Scientist: The target is a bacterial Rieske domain-containing protein, with this sequence: MTQYFQVAKTSDIPSGERKRIELNGERISIFNIDGEFFAIYDQCPHKKTAPLIRGTLNEVGVKCPNHGYRFDLKTGECDRGERFNTRVYPIKIVEGNILIGPASKCENQ

The starting minibinder is: QLSMYDRLEAIVETLPSQSQQTAFFQSTMDALHKKFDLKKAGKDISFEELFIKAAEKKDPKNAEYFKKHVKENREALKKVVEDYEKDEQ

Co-folded model of the target and the binder:
């Protein structure tokens, strides 16, 4: 069984907003883009580990605030090479609650 | 060990909204990148001067509030600047 955890309410994260949560010792960035929710590991995998919660949104992607590496929020794929790919988390919305499932497998993690 | 980002987050998280926190953080990073670039070219422009310009572009309605927040956190931001410069050398 795939386990999902309730981490926030949709009302906490209006369209265009974001929220960082902790789940099982990991920091996770949640982004609401035009009513769709995405979850990505908060630490940029490039050296210095800048927090992605502070990144700039670019369509359905987030740019790391330090060196501008862009991560696809659907897949975790990095525009600077797959060795920098990171994990994303599936989301379910149930009665206004945001639930997060287990992270996607990243080949280079 | 306390990273440069951990120091900056401590300053940022006292701002009242997520939007302000993100804009302040990004303005800080823009100012640090510019300061480091200028320093490599032999120019020593203050972090505060560069921050104000970045904040006006990033979040003009809150730029004066951010300027006050920089002044209130001057010593902590000084350490952020020092840590950034060490990491980039």
């Amino acid at each position: 069984m795939t386990q999902y955890f309730q981490v926030a309410k949709t009302s906490d994260i209006p369209s265009g907003e974001r929220k960082r949560i902790e789940l099982n010792g990991e920091r996770i960035s949640i982004f609401n883009i035009d009513g769709e929710f995405f979850a990505i590991y908060d630490q940029c995998p490039h050296k210095k580990t800048a927090p992605l919660i502070r990144g700039t949104l670019n369509e359905v992607g987030v740019k790391c605030p330090n060196h501008g590496y862009r991560f696809d929020l659907k897949t975790g794929e990095c525009d600077r090479g797959e060795r920098f790919n990171t994990r994303v988390y599936p989301i379910k919305i149930v009665e206004g609650n945001i639930l997060i499932g287990p992270a996607s497998k990243c080949e280079n993690q | 060990q306390l990273s440069m980002y951990d120091r900056l987050e401590a300053i940022v998280e006292t701002l009242p909204s997520q939007s302000q926190q993100t804009a302040f953080f990004q303005s800080t990073m823009d100012a640090l990148h510019k300061k480091f670039d200028l320093k490599k070219a032999g120019k020593d422009i203050s972090f505060e001067e560069l921050f104000i310009k970045a904040a006006e572009k990033k979040d003009p309605k809150n730029a004066e509030y951010f300027k006050k927040h920089v002044k209130e956190n001057r010593e902590a931001l000084k350490k952020v600047v020092e840590d950034y410069e060490k990491d980039e050398q």

All structures and binding effects here are computed, and none has been tested by experiment.

The first step makes Q18E and T22N in the binder's second helix. Q18 lies against target R18 and hydrogen-bonds to target R54, which T22 also touches. What happens?

Colleague: Computed binding goes down, so the start remains the working design. N22 hydrogen-bonds to R54, but E18 sits near the like-charged target E17. Binder E88 gains a hydrogen bond to target H67, while binder Q26 loses one to target G55. Repulsion may contribute in this pose, though neither substitution is isolated.

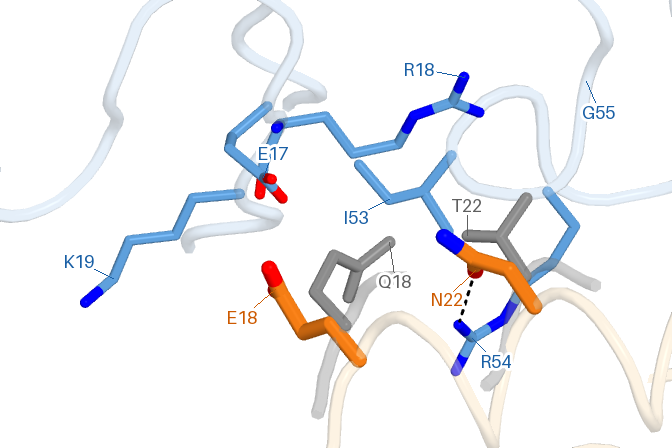
Q18E and T22N near target E17, R18 and R54, with old side chains gray, new ones orange and target residues blue. Dashes in these pictures mark polar contacts in a single prediction; some don't hold up in repeat predictions, and the text doesn't count them.

Scientist: What about Q21N, in the same helix? Q21 hydrogen-bonds to target R54.

Colleague: It is predicted to weaken binding sharply and is dropped. No reliable binding pose emerges. Asparagine keeps the amide but is one carbon shorter, so it may fail to reach R54.

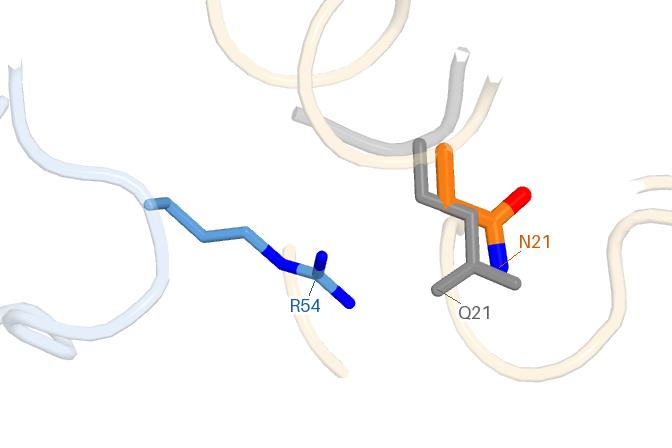
Q21N laid onto the earlier pose beside target R54.

Scientist: Next come T22S and Q26R. T22 rests on target R54, and Q26 hydrogen-bonds to target T56 and the backbone of R54 and G55.

Colleague: Computed binding goes down steeply, and both are discarded. The binder's placement becomes uncertain. Serine gives up a methyl group and arginine brings positive charge near R54, so either could be responsible.

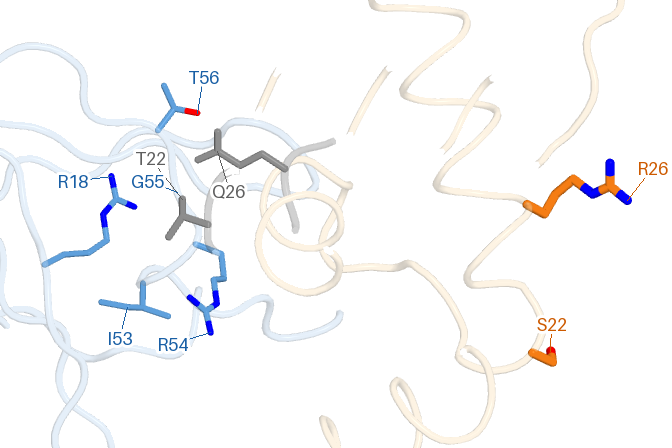
T22S and Q26R laid onto the earlier pose near target R54, G55 and T56.

Scientist: In the first helix, Y5 covers the target loop from K48 to P51, and touches and hydrogen-bonds to target N66. How does Y5R fare?

Colleague: It is predicted to weaken binding, so tyrosine stays. R5 touches only T49 and A50, and binder D87 loses contact with K48. The smaller footprint and missing N66 bond probably matter, and positive charge may suit a lysine-bearing loop poorly.

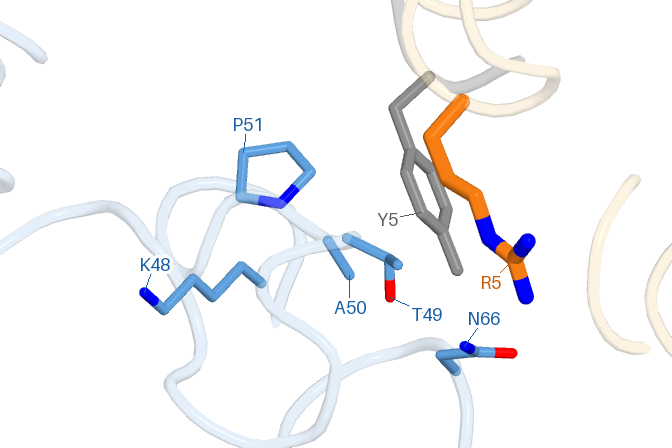
Y5R beside target K48, T49, A50, P51 and N66.

Scientist: Suppose Q21R comes with F25V. Q21 bonds to target R54, while F25, a helical turn along, nestles against target P51, R54 and P65.

Colleague: Computed binding goes down by a wide margin, and neither is kept. There is no trustworthy pose. Arginine could repel R54, and valine may be too small to fill the space between the prolines.

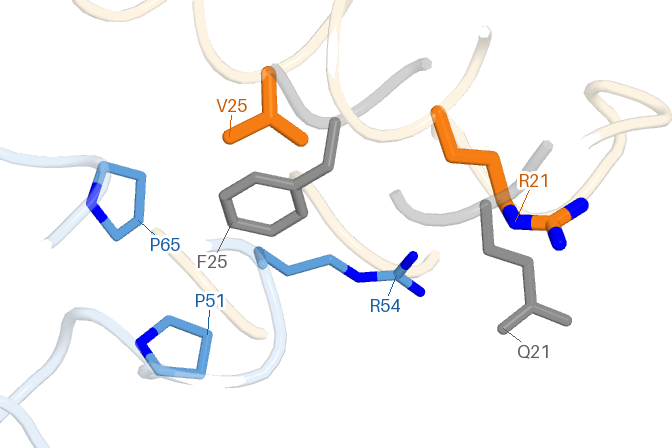
Q21R and F25V near target P51, R54 and P65.

Scientist: Now R7Q with Q18E. R7, in the first helix, has no lasting target contact; Q18 touches target R18 and bonds to target R54.

Colleague: Computed binding goes up, and this becomes the working design. Q7 also makes no lasting contact, while E18 stays against R18 and forms a salt bridge with it. That pairing is a plausible source of the gain, although removing R7's positive charge could help too.

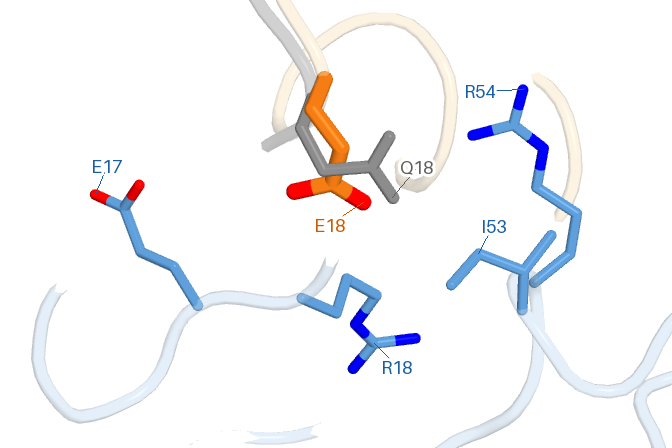
Q18E beside target E17, R18 and R54.

Scientist: The next step is E9L with E13R, in the first helix. Both glutamates form salt bridges with target R20, and E9 also pairs with and rests on target R54.

Colleague: The pair is predicted to weaken binding greatly and is set aside. No dependable pose remains. Replacing acids with a hydrocarbon and a positive charge probably spoils the match to those arginines.

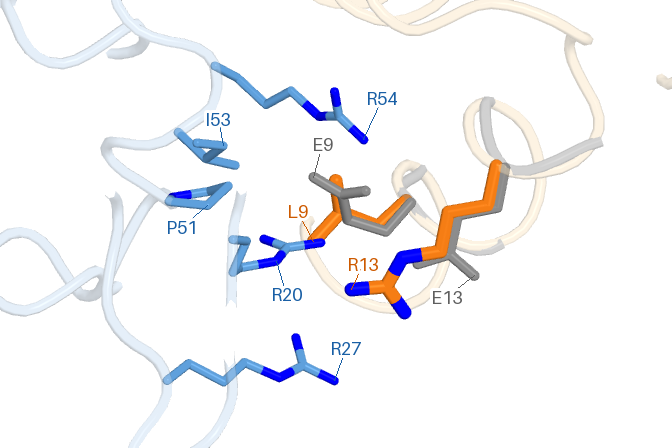
E9L and E13R laid onto the earlier pose near target R20, R27 and R54.

Scientist: And E9N, E13H and D87E? E9 and E13 make those same salt bridges. D87, in the fourth helix, touches target K48, with a backbone hydrogen bond between them.

Colleague: Computed binding goes down heavily, so the working design stands. The complex cannot be modeled with confidence. D87E preserves charge, which makes the lost acids facing R20 and R54 the likelier cause, though that isn't isolated.

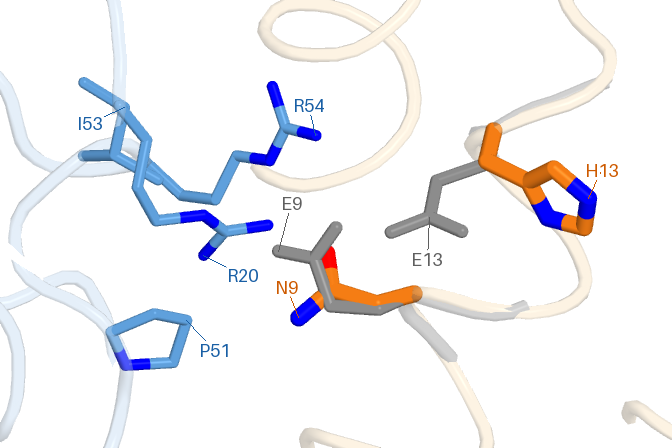
E9N and E13H laid onto the earlier pose near target R20 and R54.

Scientist: Take E13D, F25G and Q26R together. E13 pairs with target R20, F25 sits on target P51, R54 and P65, and Q26 bonds to the target backbone at R54 and G55.

Colleague: They are predicted to weaken binding severely, and none carries forward. The binder finds no convincing position. Glycine removes the ring and tends to destabilize helices, but the shorter acid or added arginine could also hurt.

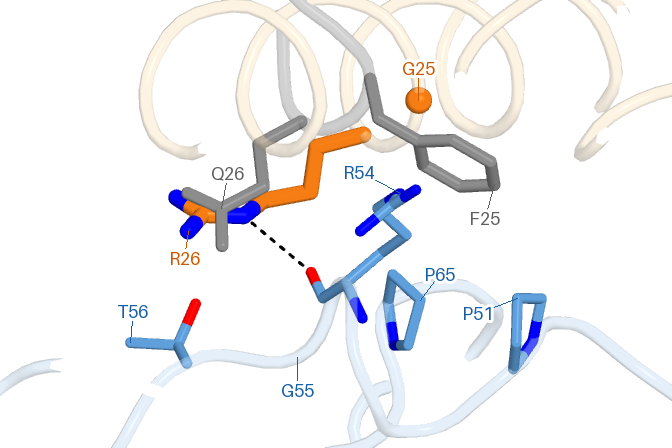
F25G and Q26R near target P51, R54, G55 and P65.

Scientist: Farther along the second helix, H33 touches target N66 and hydrogen-bonds to its side chain and backbone. What does H33L do?

Colleague: It is predicted to strengthen binding and joins the working design. L33 still touches N66, without the hydrogen bonds. Binder Y84 and E88 now bond to N66, and Y84 also leans on it, while binder Y5 no longer rests against it. The fourth helix's new contacts may outweigh the losses.

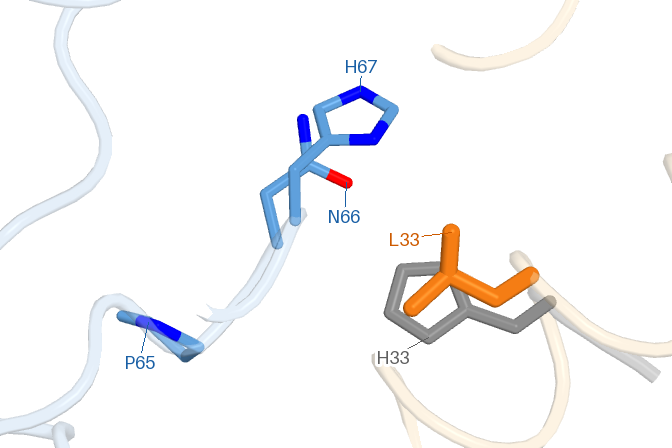
H33L beside target P65, N66 and H67.

Scientist: Then Y5E? The tyrosine still spans target K48 to P51 and hydrogen-bonds to target N66.

Colleague: Computed binding goes down a long way, so Y5 is retained. E5 touches just T49 and P51, and binder E88 loses its N66 bond as well. In this setting, glutamate seems to gain nothing that offsets the ring's lost contacts.

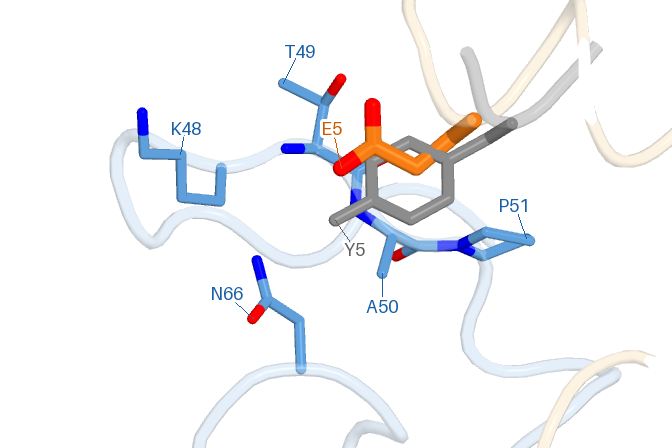
Y5E beside target K48, T49, A50, P51 and N66.

Scientist: What about T22N alone? T22 now hydrogen-bonds to target R54.

Colleague: Computed binding goes down, and threonine stays. N22 keeps the bond, but binder E9 and E18 lose their salt bridges to target R20 and R18, respectively, and E18 nears target E17. Binder E88 gains a bridge to target K47, apparently too little compensation. Asparagine may therefore have contributed to the first step's loss.

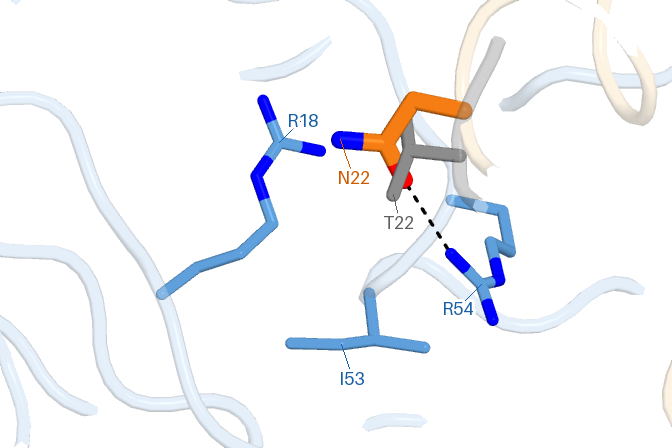
T22N beside target R18, I53 and R54.

Scientist: E18Q restores the original residue. E18 lies against target R18 and forms a salt bridge with it. What follows?

Colleague: The reversal is predicted to weaken binding, so E18 remains. Q18 touches R18 and hydrogen-bonds to target E17, but the salt bridge is gone, and binder Y84 stops leaning on target N66. Since these side chains are similar in size, the comparison suggests that the negative charge helps.

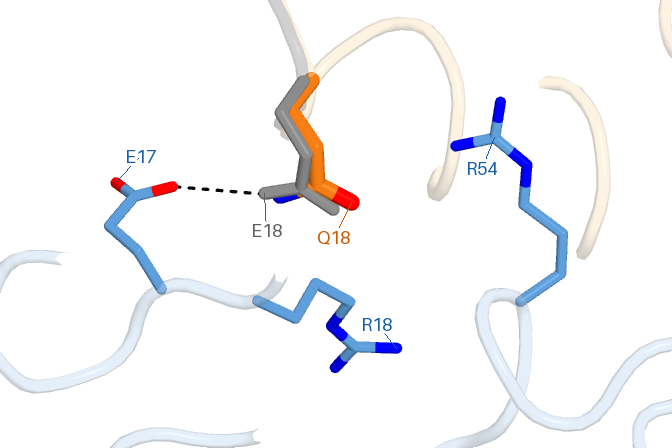
E18Q beside target E17, R18 and R54.

Scientist: Consider T22Y with D87Y. T22 bonds to target R54, and D87 touches target K48.

Colleague: Computed binding goes down markedly, and both are rejected. Y22 bonds to target T56 instead, and Y87 has no persistent contact. Binder E18 loses target R18, and binder Y5 loses K48. The bulky rings may shift the binder, but their effects can't be separated.

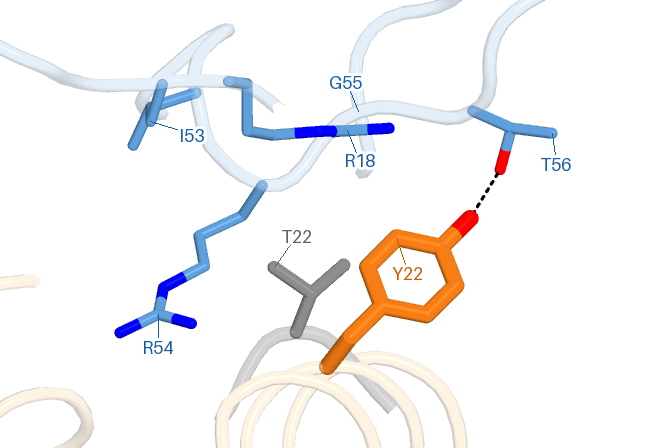
T22Y near target R18, R54 and T56.

Scientist: Next are E9L, Q21K and E88S. E9 pairs with target R20 and R54, Q21 bonds to R54, and E88 hydrogen-bonds to target N66 and H67.

Colleague: This combination is predicted to weaken binding drastically and is dropped. It yields no credible pose. Removing acids and adding lysine near R54 probably works against a positively charged site.

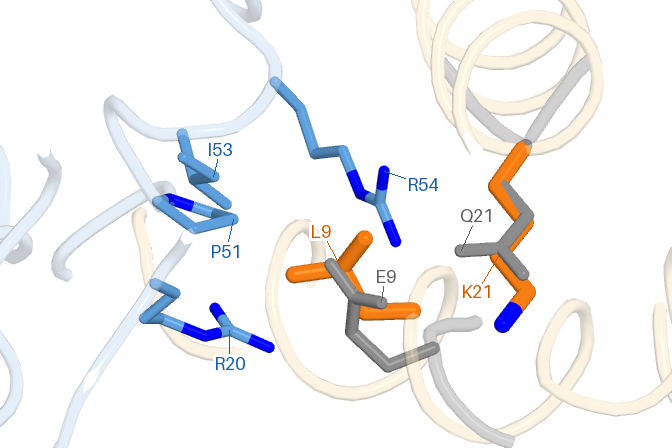
E9L and Q21K laid onto the earlier pose near target R20 and R54.

Scientist: How about E88R by itself, replacing that fourth-helix partner of target N66 and H67?

Colleague: Computed binding goes down sharply, so glutamate stays. R88 makes no stable target contact. Binder D87 leaves target K48, and binder E18 loses its bridge to target R18. Arginine's side chain cannot accept hydrogen bonds as glutamate does, and the charge reversal may unsettle the wider interface.

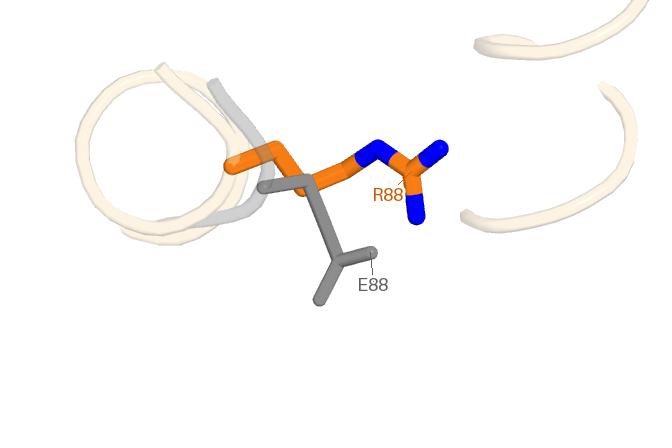
E88R with the old binder laid onto the new pose, where no target residue is close enough to draw.

Scientist: Now Y5H, Q21L and Q26S. On the target, Y5 covers K48 to P51 and bonds to N66, Q21 bonds to R54, and Q26 bonds to the R54 and G55 backbone.

Colleague: Together they are predicted to weaken binding substantially, leaving the working design unchanged. The pose is unreliable. Leucine's side chain cannot hydrogen-bond, serine may fall short, and histidine offers a smaller ring, so no single cause stands out.

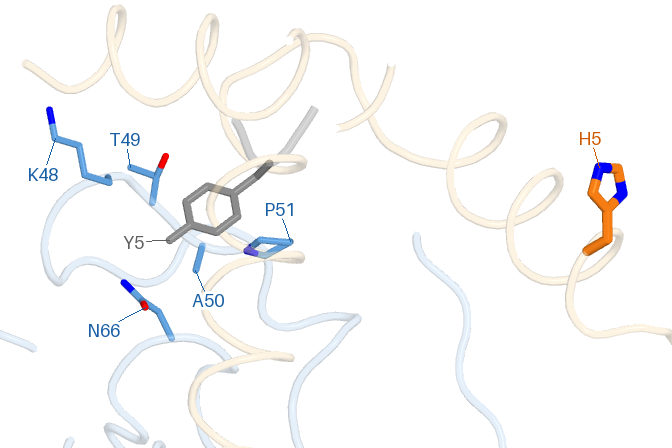
Y5H laid onto the earlier pose near target K48 to P51 and N66.

Scientist: And Y5L alone, replacing the ring that covers that loop and bonds to target N66?

Colleague: Computed binding goes down steeply, and it isn't kept. L5 touches only A50 and N66, with no hydrogen bond. Binder L33 leaves N66, binder D6 loses a salt bridge to target R27, and binder E18 switches its bridge from target R18 to R54. Hydrophobicity alone seems insufficient here.

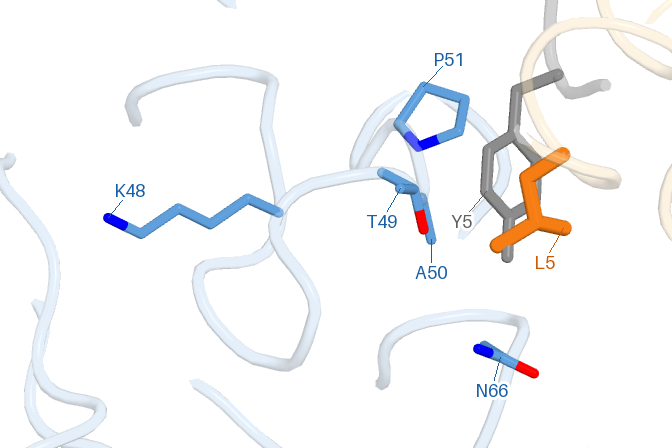
Y5L beside target K48, T49, A50, P51 and N66.

Scientist: What happens with Y5E, L33H and K35R? Y5 covers target K48 to P51 and bonds to target N66, L33 touches N66, and K35, in the second helix, has no lasting target contact.

Colleague: Computed binding goes up, and all three enter the working design. E5 forms a salt bridge with target K47, hydrogen-bonds to T49 and N66, and rests against T49 to P51 and N66. H33 touches N66 and bonds to its backbone, while R35 makes no lasting contact.

Binder D87 also pairs with K47, binder S3 touches T49, and binder E18 moves its bridge from target R18 to R54. The binder's D6 bridge to target R27 and Y84 bond to N66 are lost. Since Y5E alone fared poorly, its value seems to depend on context. Histidine may help seat the loop, but R35's role isn't separated.

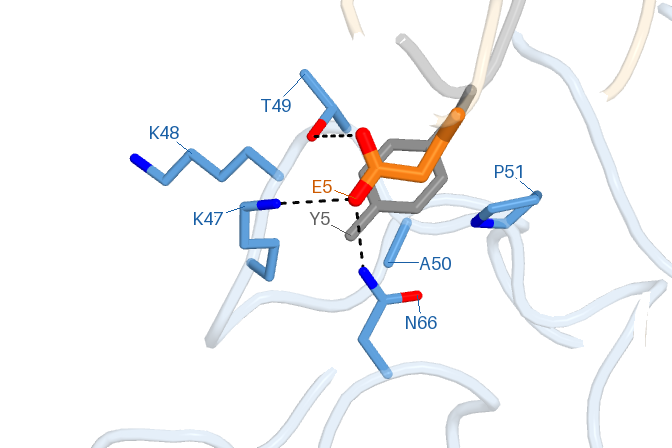
Y5E beside target K47 to P51 and N66.

Scientist: Which design is best overall?

Colleague: This last one, with computed binding far above the start and a confidently modeled interface. It carries Y5E, R7Q, Q18E and K35R, with the original H33 restored: QLSMEDQLEAIVETLPSESQQTAFFQSTMDALHKRFDLKKAGKDISFEELFIKAAEKKDPKNAEYFKKHVKENREALKKVVEDYEKDEQ

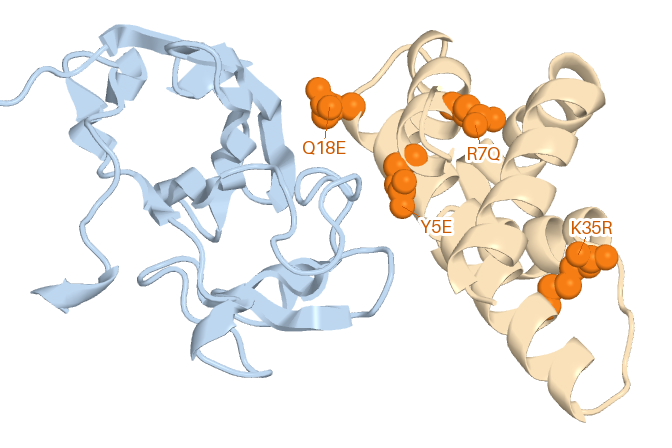
The final complex, with the target pale blue, the binder pale orange and side chains that differ from the start as orange spheres.

Scientist: So what does this target want from a binder?

Colleague: The predictions favor acids facing its basic residues: binder E9 at target R20 and R54, E18 at R18 or R54, and D87 at K47. Around target R54, they favor binder Q21 and T22 as hydrogen-bond partners, Q26 reaching the backbone, and F25's ring against the prolines. Support for E9, E13, F25, Q26 and D87 is less direct, since they changed only in combinations.

At the target loop from P65 to H67, the favored binder has M29 for nonpolar contact, though it was never varied, and E88 for hydrogen bonding. Binder position 5 needs broad contact around T49 to P51 plus a bond to N66, supplied by tyrosine, or by glutamate when H33 and R35 accompany it. Leucine suits position 33 alongside Y5. The predictions argue against added positive charge at the interface, a shorter side chain at 21, asparagine at 22, and leucine at 5.